Student: The target's most distinctive residue is the lysine between two methionines, where proteins of this family carry biotin. What are we starting from?

The target, an acetyl-CoA carboxylase biotin carboxyl carrier protein subunit from Bacteroidota: MDQLIKAMGYADKKIQAFKELKAPMPGLILEIQVSEGQDIEEGDTLLILEAMKMENVIKAPGSGKVKRILLEKGAKVDKNEVIIEMA

The starting binder, a nanobody: DVQLVESGGGLVQAGGSLRVSCAASGRTSDIKLTGWFRQAPGKEREFVAAITSDGLIEYYADSVKGRFTISRDSAKNTVYLQMNSLKPEDTAVYYCAAIVEPIPDNLNEPEEYNYWGQGTQVTVSS

A model of the two together, with the target as the first chain:
């Protein structure tokens, strides 16, 4: 059982909490799909950016509760700019 | 070497749905991004959608946004393209492609992809 759990340790990389969602590239925020106070899980869609002439759907890398949303639809972002803070 | 095999193509009526699959084999741990392109007769191969190997970023061409969803199953080394609300204009051969180098800014260009499948035909009838 311990070796099975250790083999599943690669899956355990997904349990990391995150404190901030930062923009992965420069772009324009088209949509924010979460609200302050909302509980989210890994893989939930957080926002949609327009960058590189295409839509970029940004997913949650882990679970948590949204504390603040620092930017809104229509905002331009730079790479690594914080968009969402987690509680 | 990475090998990509598409499956799931077929004939579907307009407004219908179809899911195509891209199974990867070989040195699949090298893959950074997997994408879908399509080519209609007499047209250039055009970008459709892509997903990073960690699944955290999905990319969509404007022509398919809201209708197509890309996803992956890392346990099966397989990427899926769920195509909903299909139109006759979606008729094409759909190609799976993979990038094994750092993901470029111009990932919508076919030249940036290192490996390609042989394609699966999707035909949307009225």
């Amino acid at each position: 059982m311990d070796q099975l759990i250790k083999a599943m340790g690669y899956a355990d990389k997904k349990i990391q909490a995150f404190k901030e969602l930062k923009a992965p590239m420069p772009g324009l925020i088209l949509e924010i799909q979460v609200s302050e106070g909302q509980d989210i899980e890994e893989g939930d869609t957080l926002l949609i950016l327009e960058a590189m002439k295409m839509e970029n759907v940004i997913k949650a890398p882990g679970s948590g509760k949204v504390k603040r949303i620092l930017l809104e639809k229509g905002a331009k972002v730079d790479k690594n700019e914080v968009i969402i803070e987690m509680a | 070497d990475v090998q990509l095999v598409e499956s799931g193509g077929g004939l579907v009526q307009a407004g219908g749905s179809l899911r195509v699959s891209c199974a990867a084999s070989g040195r699949t741990s090298d893959i950074k991004l997997t994408g879908w392109f399509r080519q209609a007769p007499g047209k250039e191969r055009e970008f459709v959608a892509a997903i990073t190997s960690d699944g955290l970023i999905e990319y969509y061409a404007d022509s398919v946004k809201g209708r197509f969803t890309i996803s992956r199953d890392s346990a099966k080394n397989t990427v899926y393209l769920q195509m909903n609300s299909l139109k006759p204009e979606d008729t094409a051969v759909y190609y799976c492609a993979a990038i094994v180098e750092p993901i470029p800014d111009n990932l919508n260009e076919p030249e940036e992809y290192n490996y390609w499948g042989q394609g699966t035909q999707v035909t949307v009838s009225s």

Tutor: That lysine is Lys53, flanked by Met52 and Met54. The binder's CDR2 and adjoining framework pair backbones with the target's strand from Glu55 to Lys59, while CDR3 reaches Met54. Numbering is sequential along each chain, with no antibody scheme. All structures and outcomes here are computed, not measured.

Student: What happens with binder glycine 55 to isoleucine and leucine 56 to isoleucine in CDR2, plus aspartate 105 to glutamate in CDR3?

Tutor: This variant is predicted to be very damaging. Originally, Leu56 hydrogen-bonds to the backbone of target Lys59 and rests against Pro61, while Gly55 and Asp105 only graze the target. Now no reliable complex emerges. Branched side chains may strain the CDR2 turn, but no mutation can be singled out.

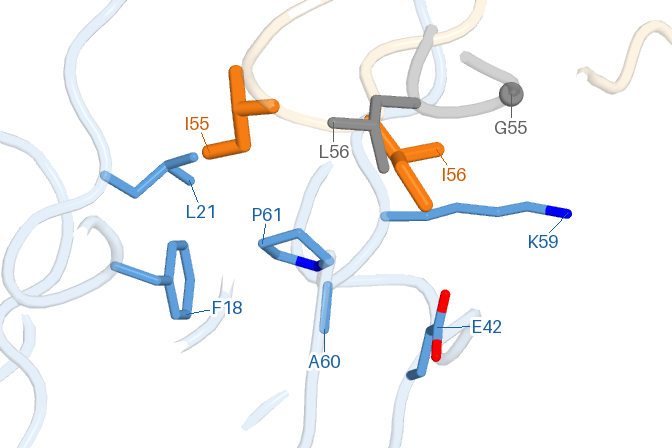
Isoleucines replace binder Gly55 and Leu56 near target Lys59 and Pro61, with old side chains gray, new ones orange and target residues blue. Each close-up shows one of several predicted models, with close polar atoms joined by dashes; the text goes by what most predictions agree on, which may be fewer bonds.

Student: And glutamate 58 to aspartate in CDR2, with leucine 107 to isoleucine in CDR3?

Tutor: The pair is predicted to be tolerated, with no real change. The shorter acid keeps the backbone bond to target Val57 and the salt bridge to Lys59, and isoleucine still touches Met54. The starting design remains the running best.

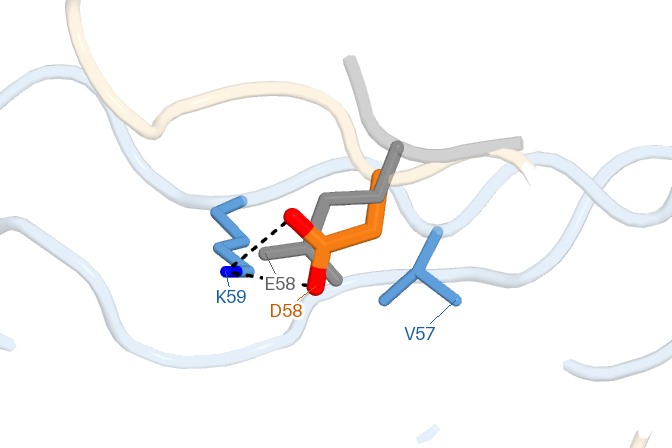
Binder glutamate 58 to aspartate, beside target Val57 and Lys59.

Student: What about leucine 56 to tryptophan alone?

Tutor: It is expected to help, and becomes the running best. Tryptophan keeps leucine's contacts with target Lys59 and Pro61. Binder Glu58 loses some packing, but Asp105 gains a salt bridge to target Lys79, and binder Asn108 bonds to the backbone of target Met52. The benefit may therefore be indirect.

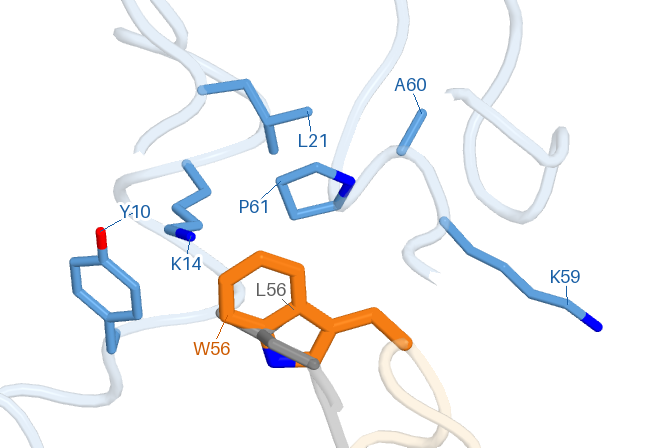
Binder leucine 56 to tryptophan, near target Lys59, Ala60 and Pro61.

Student: Keeping Trp56, what of asparagine 106 to tyrosine and glutamate 112 to leucine, both in CDR3?

Tutor: That variant underperforms badly in silico. Asn106 only brushes target Met52, and Glu112 has no lasting target contact. With both replaced, the binder has no dependable placement.

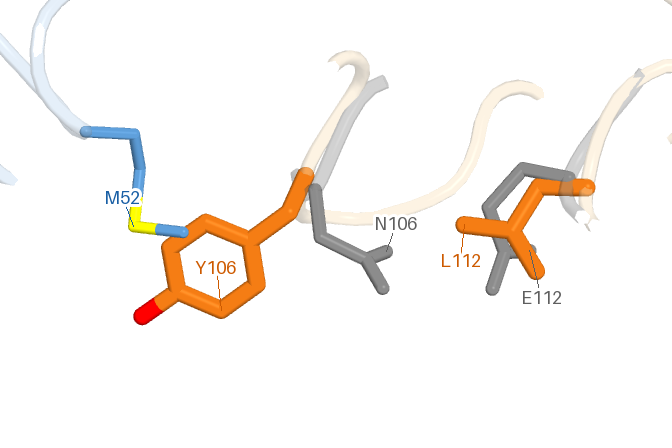
Binder asparagine 106 to tyrosine and glutamate 112 to leucine, laid onto the earlier pose with target Met52.

Student: Suppose asparagine 106 to tyrosine comes with glutamate 101 to glycine, also in CDR3?

Tutor: Binding is predicted to weaken sharply. Glu101 has no regular partner on the target, yet the docking again becomes uncertain. The shared tyrosine is a suspect.

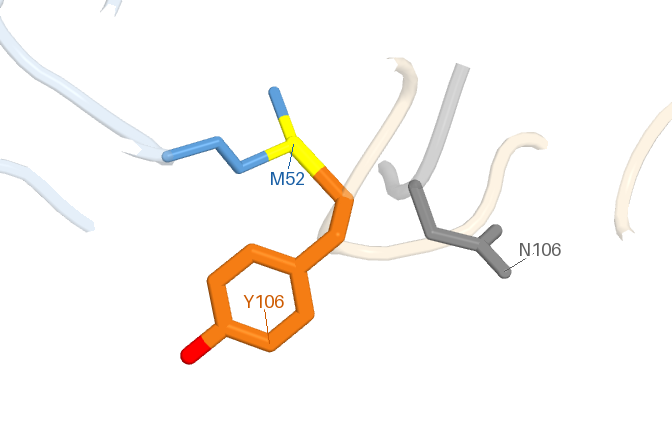
Binder asparagine 106 to tyrosine, near target Met52.

Student: Then asparagine 106 to tyrosine by itself?

Tutor: It is expected to hurt greatly. The light touch on target Met52 gives way to no trustworthy complex, so tyrosine alone suffices for the loss. Perhaps this loop cannot position so large a ring.

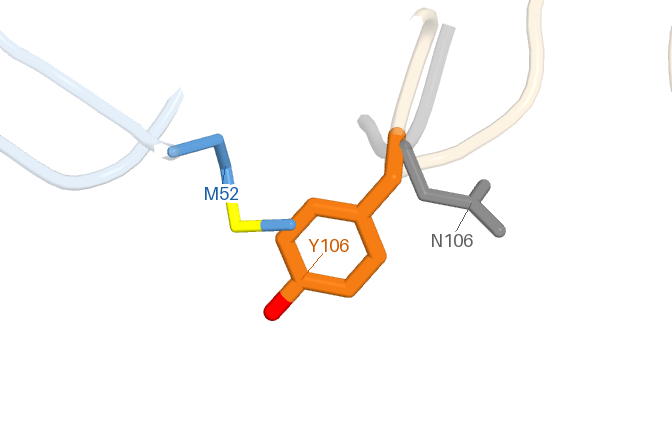
Binder asparagine 106 to tyrosine, overlaid on the earlier pose beside target Met52.

Student: And asparagine 106 to tyrosine with tyrosine 113 to phenylalanine, further along CDR3?

Tutor: The combination is predicted to be severely damaging. Tyr113 does not steadily touch the target, and removing its hydroxyl leaves the Tyr106 binder without a convincing fit.

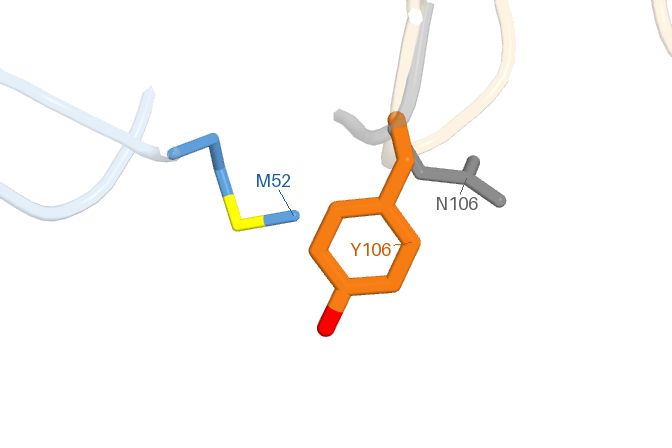
Binder asparagine 106 to tyrosine from this pair, placed on the earlier pose near target Met52.

Student: How about asparagine 106 to tyrosine with leucine 107 to proline?

Tutor: This one outperforms the running best in silico, and both mutations carry forward. Tyr106 now nestles against target Met25, Ala51, Met52 and Met54, and hydrogen-bonds to the backbone of Pro26. Pro107 gives up most of leucine's contact with Met54, while CDR2 gains packing on target Met25, Ile58 and Lys59. Proline restricts the backbone, so it plausibly shapes the loop to present the ring, though we have no variant with proline as the sole mutation.

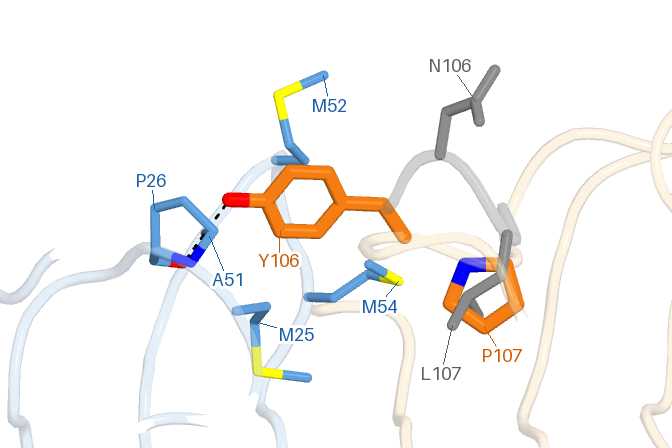
Binder asparagine 106 to tyrosine and leucine 107 to proline, with target Met25, Pro26, Ala51, Met52 and Met54.

Student: Back in CDR2, what does tyrosine 59 to glutamine do?

Tutor: It is predicted to weaken binding. Tyr59 lies against target Met25 and Asn56. Glutamine hydrogen-bonds to Asn56 but loses Met25, which suggests the ring's packing is worth more than that bond.

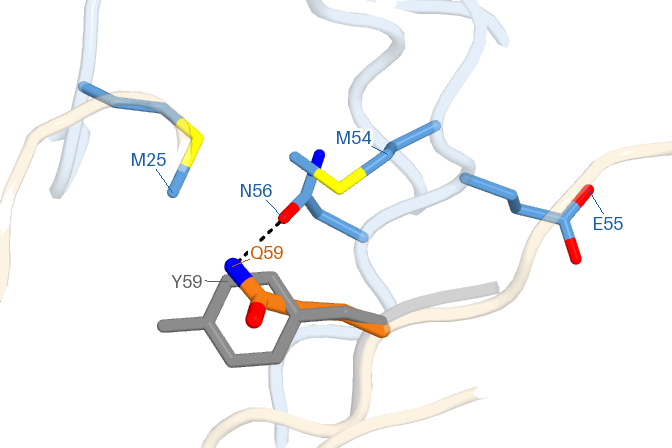
Binder tyrosine 59 to glutamine, near target Met25 and Asn56.

Student: What about tryptophan 56 to arginine, isoleucine 57 to valine and glutamate 58 to asparagine together?

Tutor: They are expected to hurt considerably. The backbone bonds survive, and valine keeps isoleucine's contacts with target Pro24 and Ile58. But arginine loses tryptophan's contacts with target Glu42 and Gly43, asparagine loses the salt bridge to Lys59, and CDR3 loses some packing. Swapping an acid for a neutral residue and adding a base near that lysine may be costly, though the effects cannot be separated.

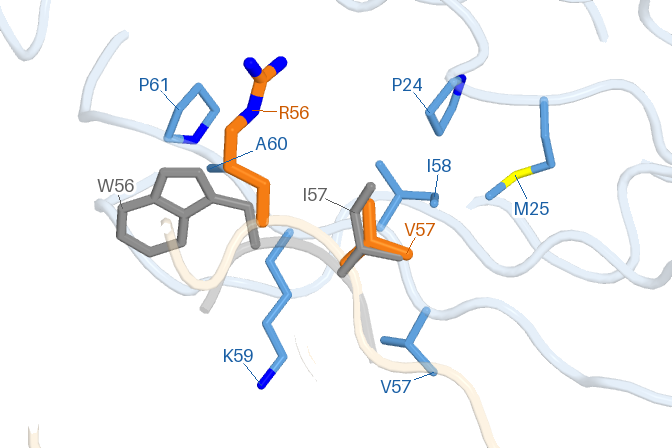
Binder tryptophan 56 to arginine and isoleucine 57 to valine, near target Pro24, Ile58, Lys59 and Pro61.

Student: And aspartate 105 to asparagine?

Tutor: It underperforms in silico. Asp105 touches target Met25 and forms a salt bridge with Lys79. Asparagine keeps Met25 but offers Lys79 only a hydrogen bond. Since the shapes are so similar, the charge probably matters.

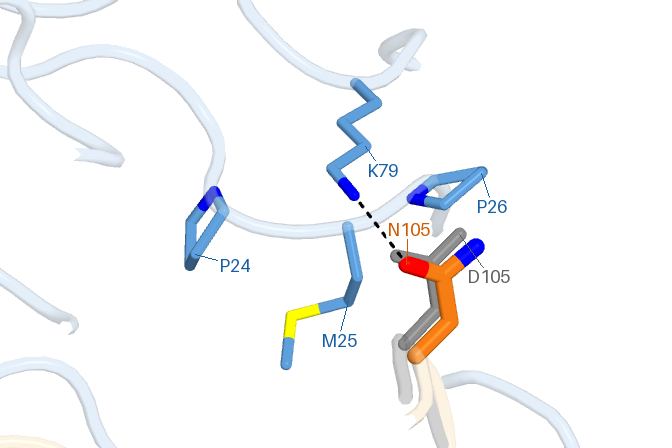
Binder aspartate 105 to asparagine, beside target Met25 and Lys79.

Student: Aspartate 105 to phenylalanine, then?

Tutor: A large loss of binding is predicted. The model no longer settles on a complex. Phenylalanine cannot pair with target Lys79, and its bulk may crowd the loop.

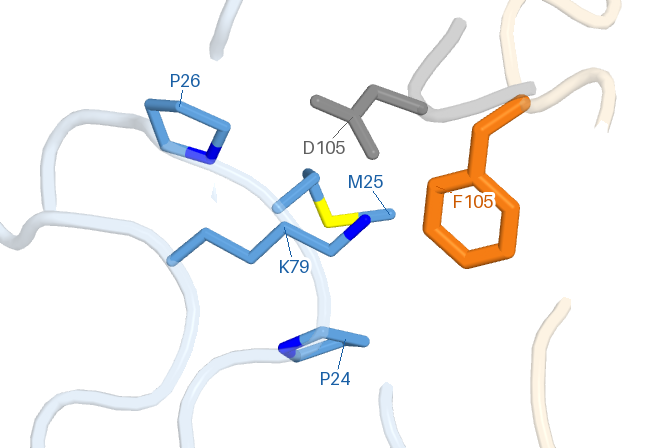
Binder aspartate 105 to phenylalanine, laid onto the earlier pose near target Met25, Pro26 and Lys79.

Student: What about glutamate 112 to leucine on its own?

Tutor: It is predicted to be advantageous, and joins the running best. Neither side chain holds a steady contact with the target, so contacts do not explain the gain. Its earlier appearance was alongside Tyr106 without Pro107, which could have masked any benefit.

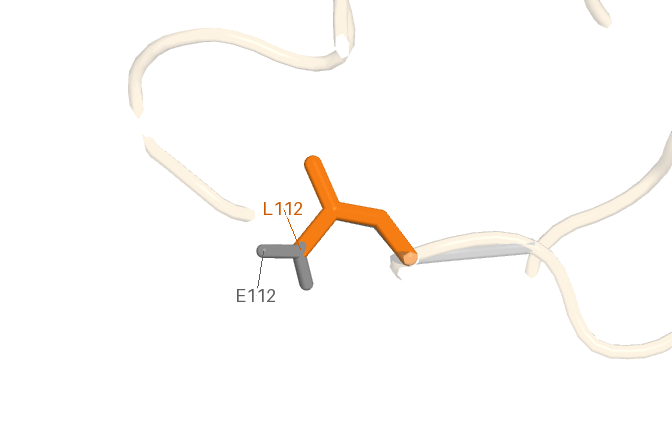
Binder glutamate 112 to leucine, with the old binder laid onto the new pose and no target residue close enough to draw.

Student: And lysine 32 to asparagine, in CDR1?

Tutor: That is predicted to be tolerated, making about no difference. Neither residue consistently reaches the target, and the running best keeps lysine.

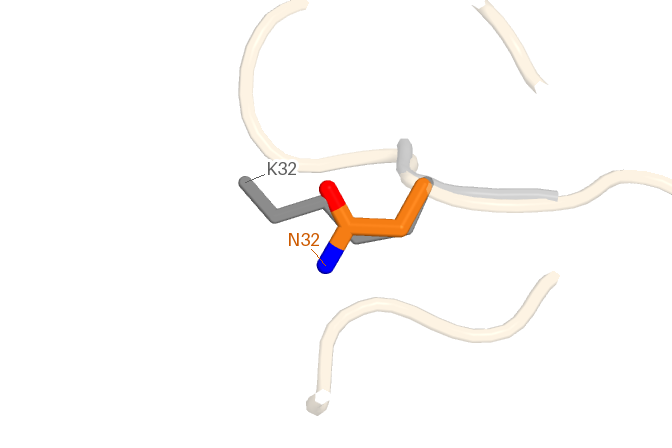
Binder lysine 32 to asparagine, with no target residue near enough to show.

Student: What does proline 107 to arginine do?

Tutor: It is expected to hurt heavily. Proline only skims target Met54, yet with arginine the binder finds no reliable position. This fits the idea that proline shapes the loop for Tyr106, although a charge beside the methionines may also be unwelcome.

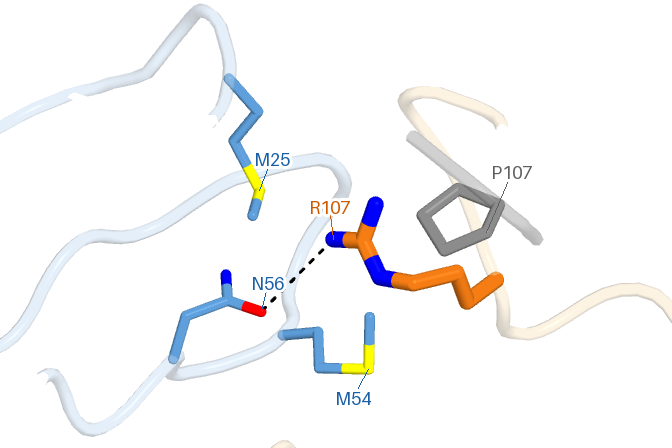
Binder proline 107 to arginine, near target Met25, Met54 and Asn56.

Student: And tyrosine 106 to threonine?

Tutor: The variant underperforms by a wide margin in silico. Of tyrosine's contacts, threonine keeps only target Met52. Binder Pro107 now presses against target Met54, but apparently cannot make up for the missing ring.

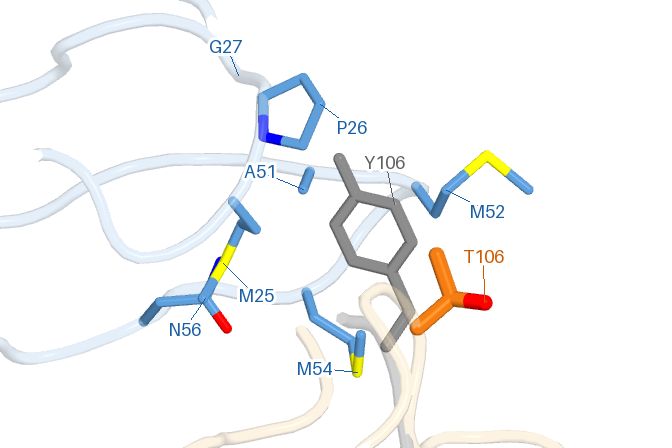
Binder tyrosine 106 to threonine, among target Met25, Pro26, Ala51, Met52 and Met54.

Student: What if we combine tryptophan 56 to leucine, glutamate 101 to glycine and tyrosine 106 to phenylalanine?

Tutor: Together they are predicted to strengthen binding, giving a new running best. Phe106 keeps tyrosine's nonpolar contacts and packs against target Pro26 in place of the hydrogen bond. Leu56 retains target Lys59 and Pro61 but loses Glu42, and position 101 still makes no steady contact. The hydroxyl and the tryptophan look dispensable here, but no single mutation can take the credit.

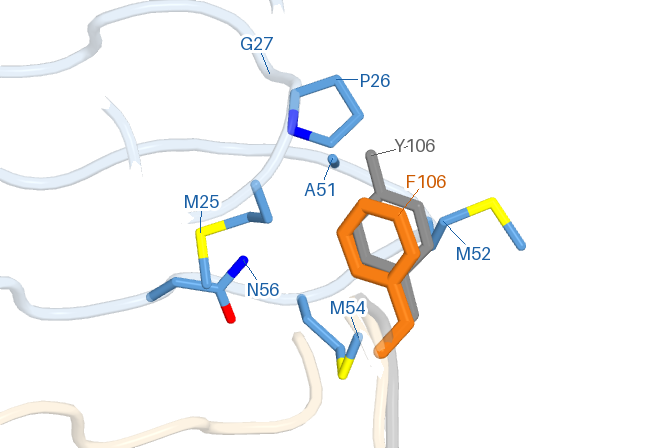
Binder tyrosine 106 to phenylalanine, among target Met25, Pro26, Ala51, Met52 and Met54.

Student: And phenylalanine 106 to asparagine, the starting residue?

Tutor: It is predicted to be highly damaging. Asparagine touches only target Met52, leaving the rest of the patch. Binder Tyr59 picks up target Met54, but framework Asp62 loses its backbone bond and packing with target Lys53, along with a close approach to the like-charged Glu50. As with threonine, a small polar side chain seems a poor substitute for the ring.

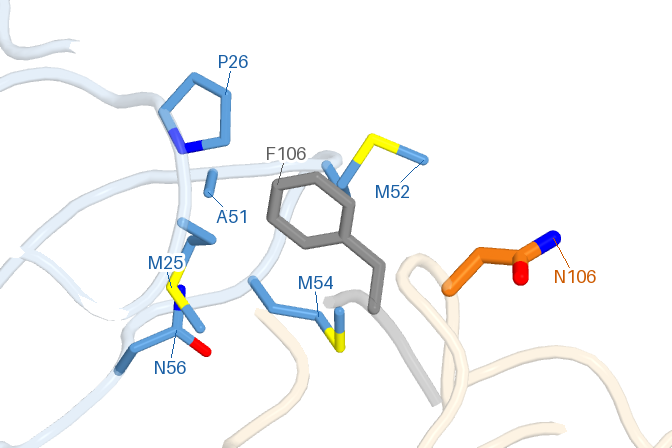
Binder phenylalanine 106 to asparagine, near target Met25, Pro26, Ala51, Met52 and Met54.

Student: Which design is best overall?

Tutor: The one with Gly101, Phe106, Pro107 and Leu112, and position 56 back at leucine. It far outperforms the start in silico, with a confidently modelled interface.

Its sequence is: DVQLVESGGGLVQAGGSLRVSCAASGRTSDIKLTGWFRQAPGKEREFVAAITSDGLIEYYADSVKGRFTISRDSAKNTVYLQMNSLKPEDTAVYYCAAIVGPIPDFPNEPELYNYWGQGTQVTVSS

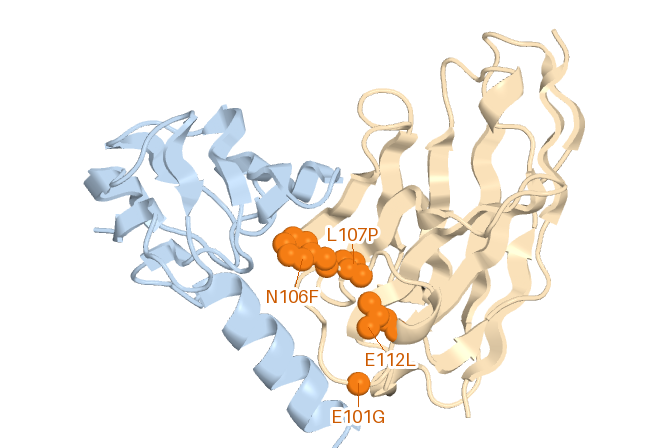
The whole final complex, with the target pale blue, the binder pale orange and side chains that differ from the start as orange spheres.

Student: So what does this target want from a binder?

Tutor: The predictions favor backbone pairing from binder positions 56, 58 and 60 to target Lys59, Val57 and Glu55. Leucine or tryptophan at 56 covers target Pro61, and an aromatic residue at 59 suits Met25 and Asn56. Charges complement the target: binder Glu58 meets Lys59, and binder Asp105 meets Lys79. In the framework, which no variant alters, Lys65 pairs with target Glu55, Phe47 touches target Met54, and Asp62 bonds to the backbone of target Lys53.

Above all, they favor phenylalanine or tyrosine at binder 106, followed by proline, against the target's nonpolar patch of Met25, Pro26, Ala51, Met52 and Met54. Leucine at binder 112 is favored too, for reasons the contacts leave open. Avoid tyrosine at 106 without that proline, small polar residues at 106 once the proline is there, glutamine at 59, and losing the negative charge at 105.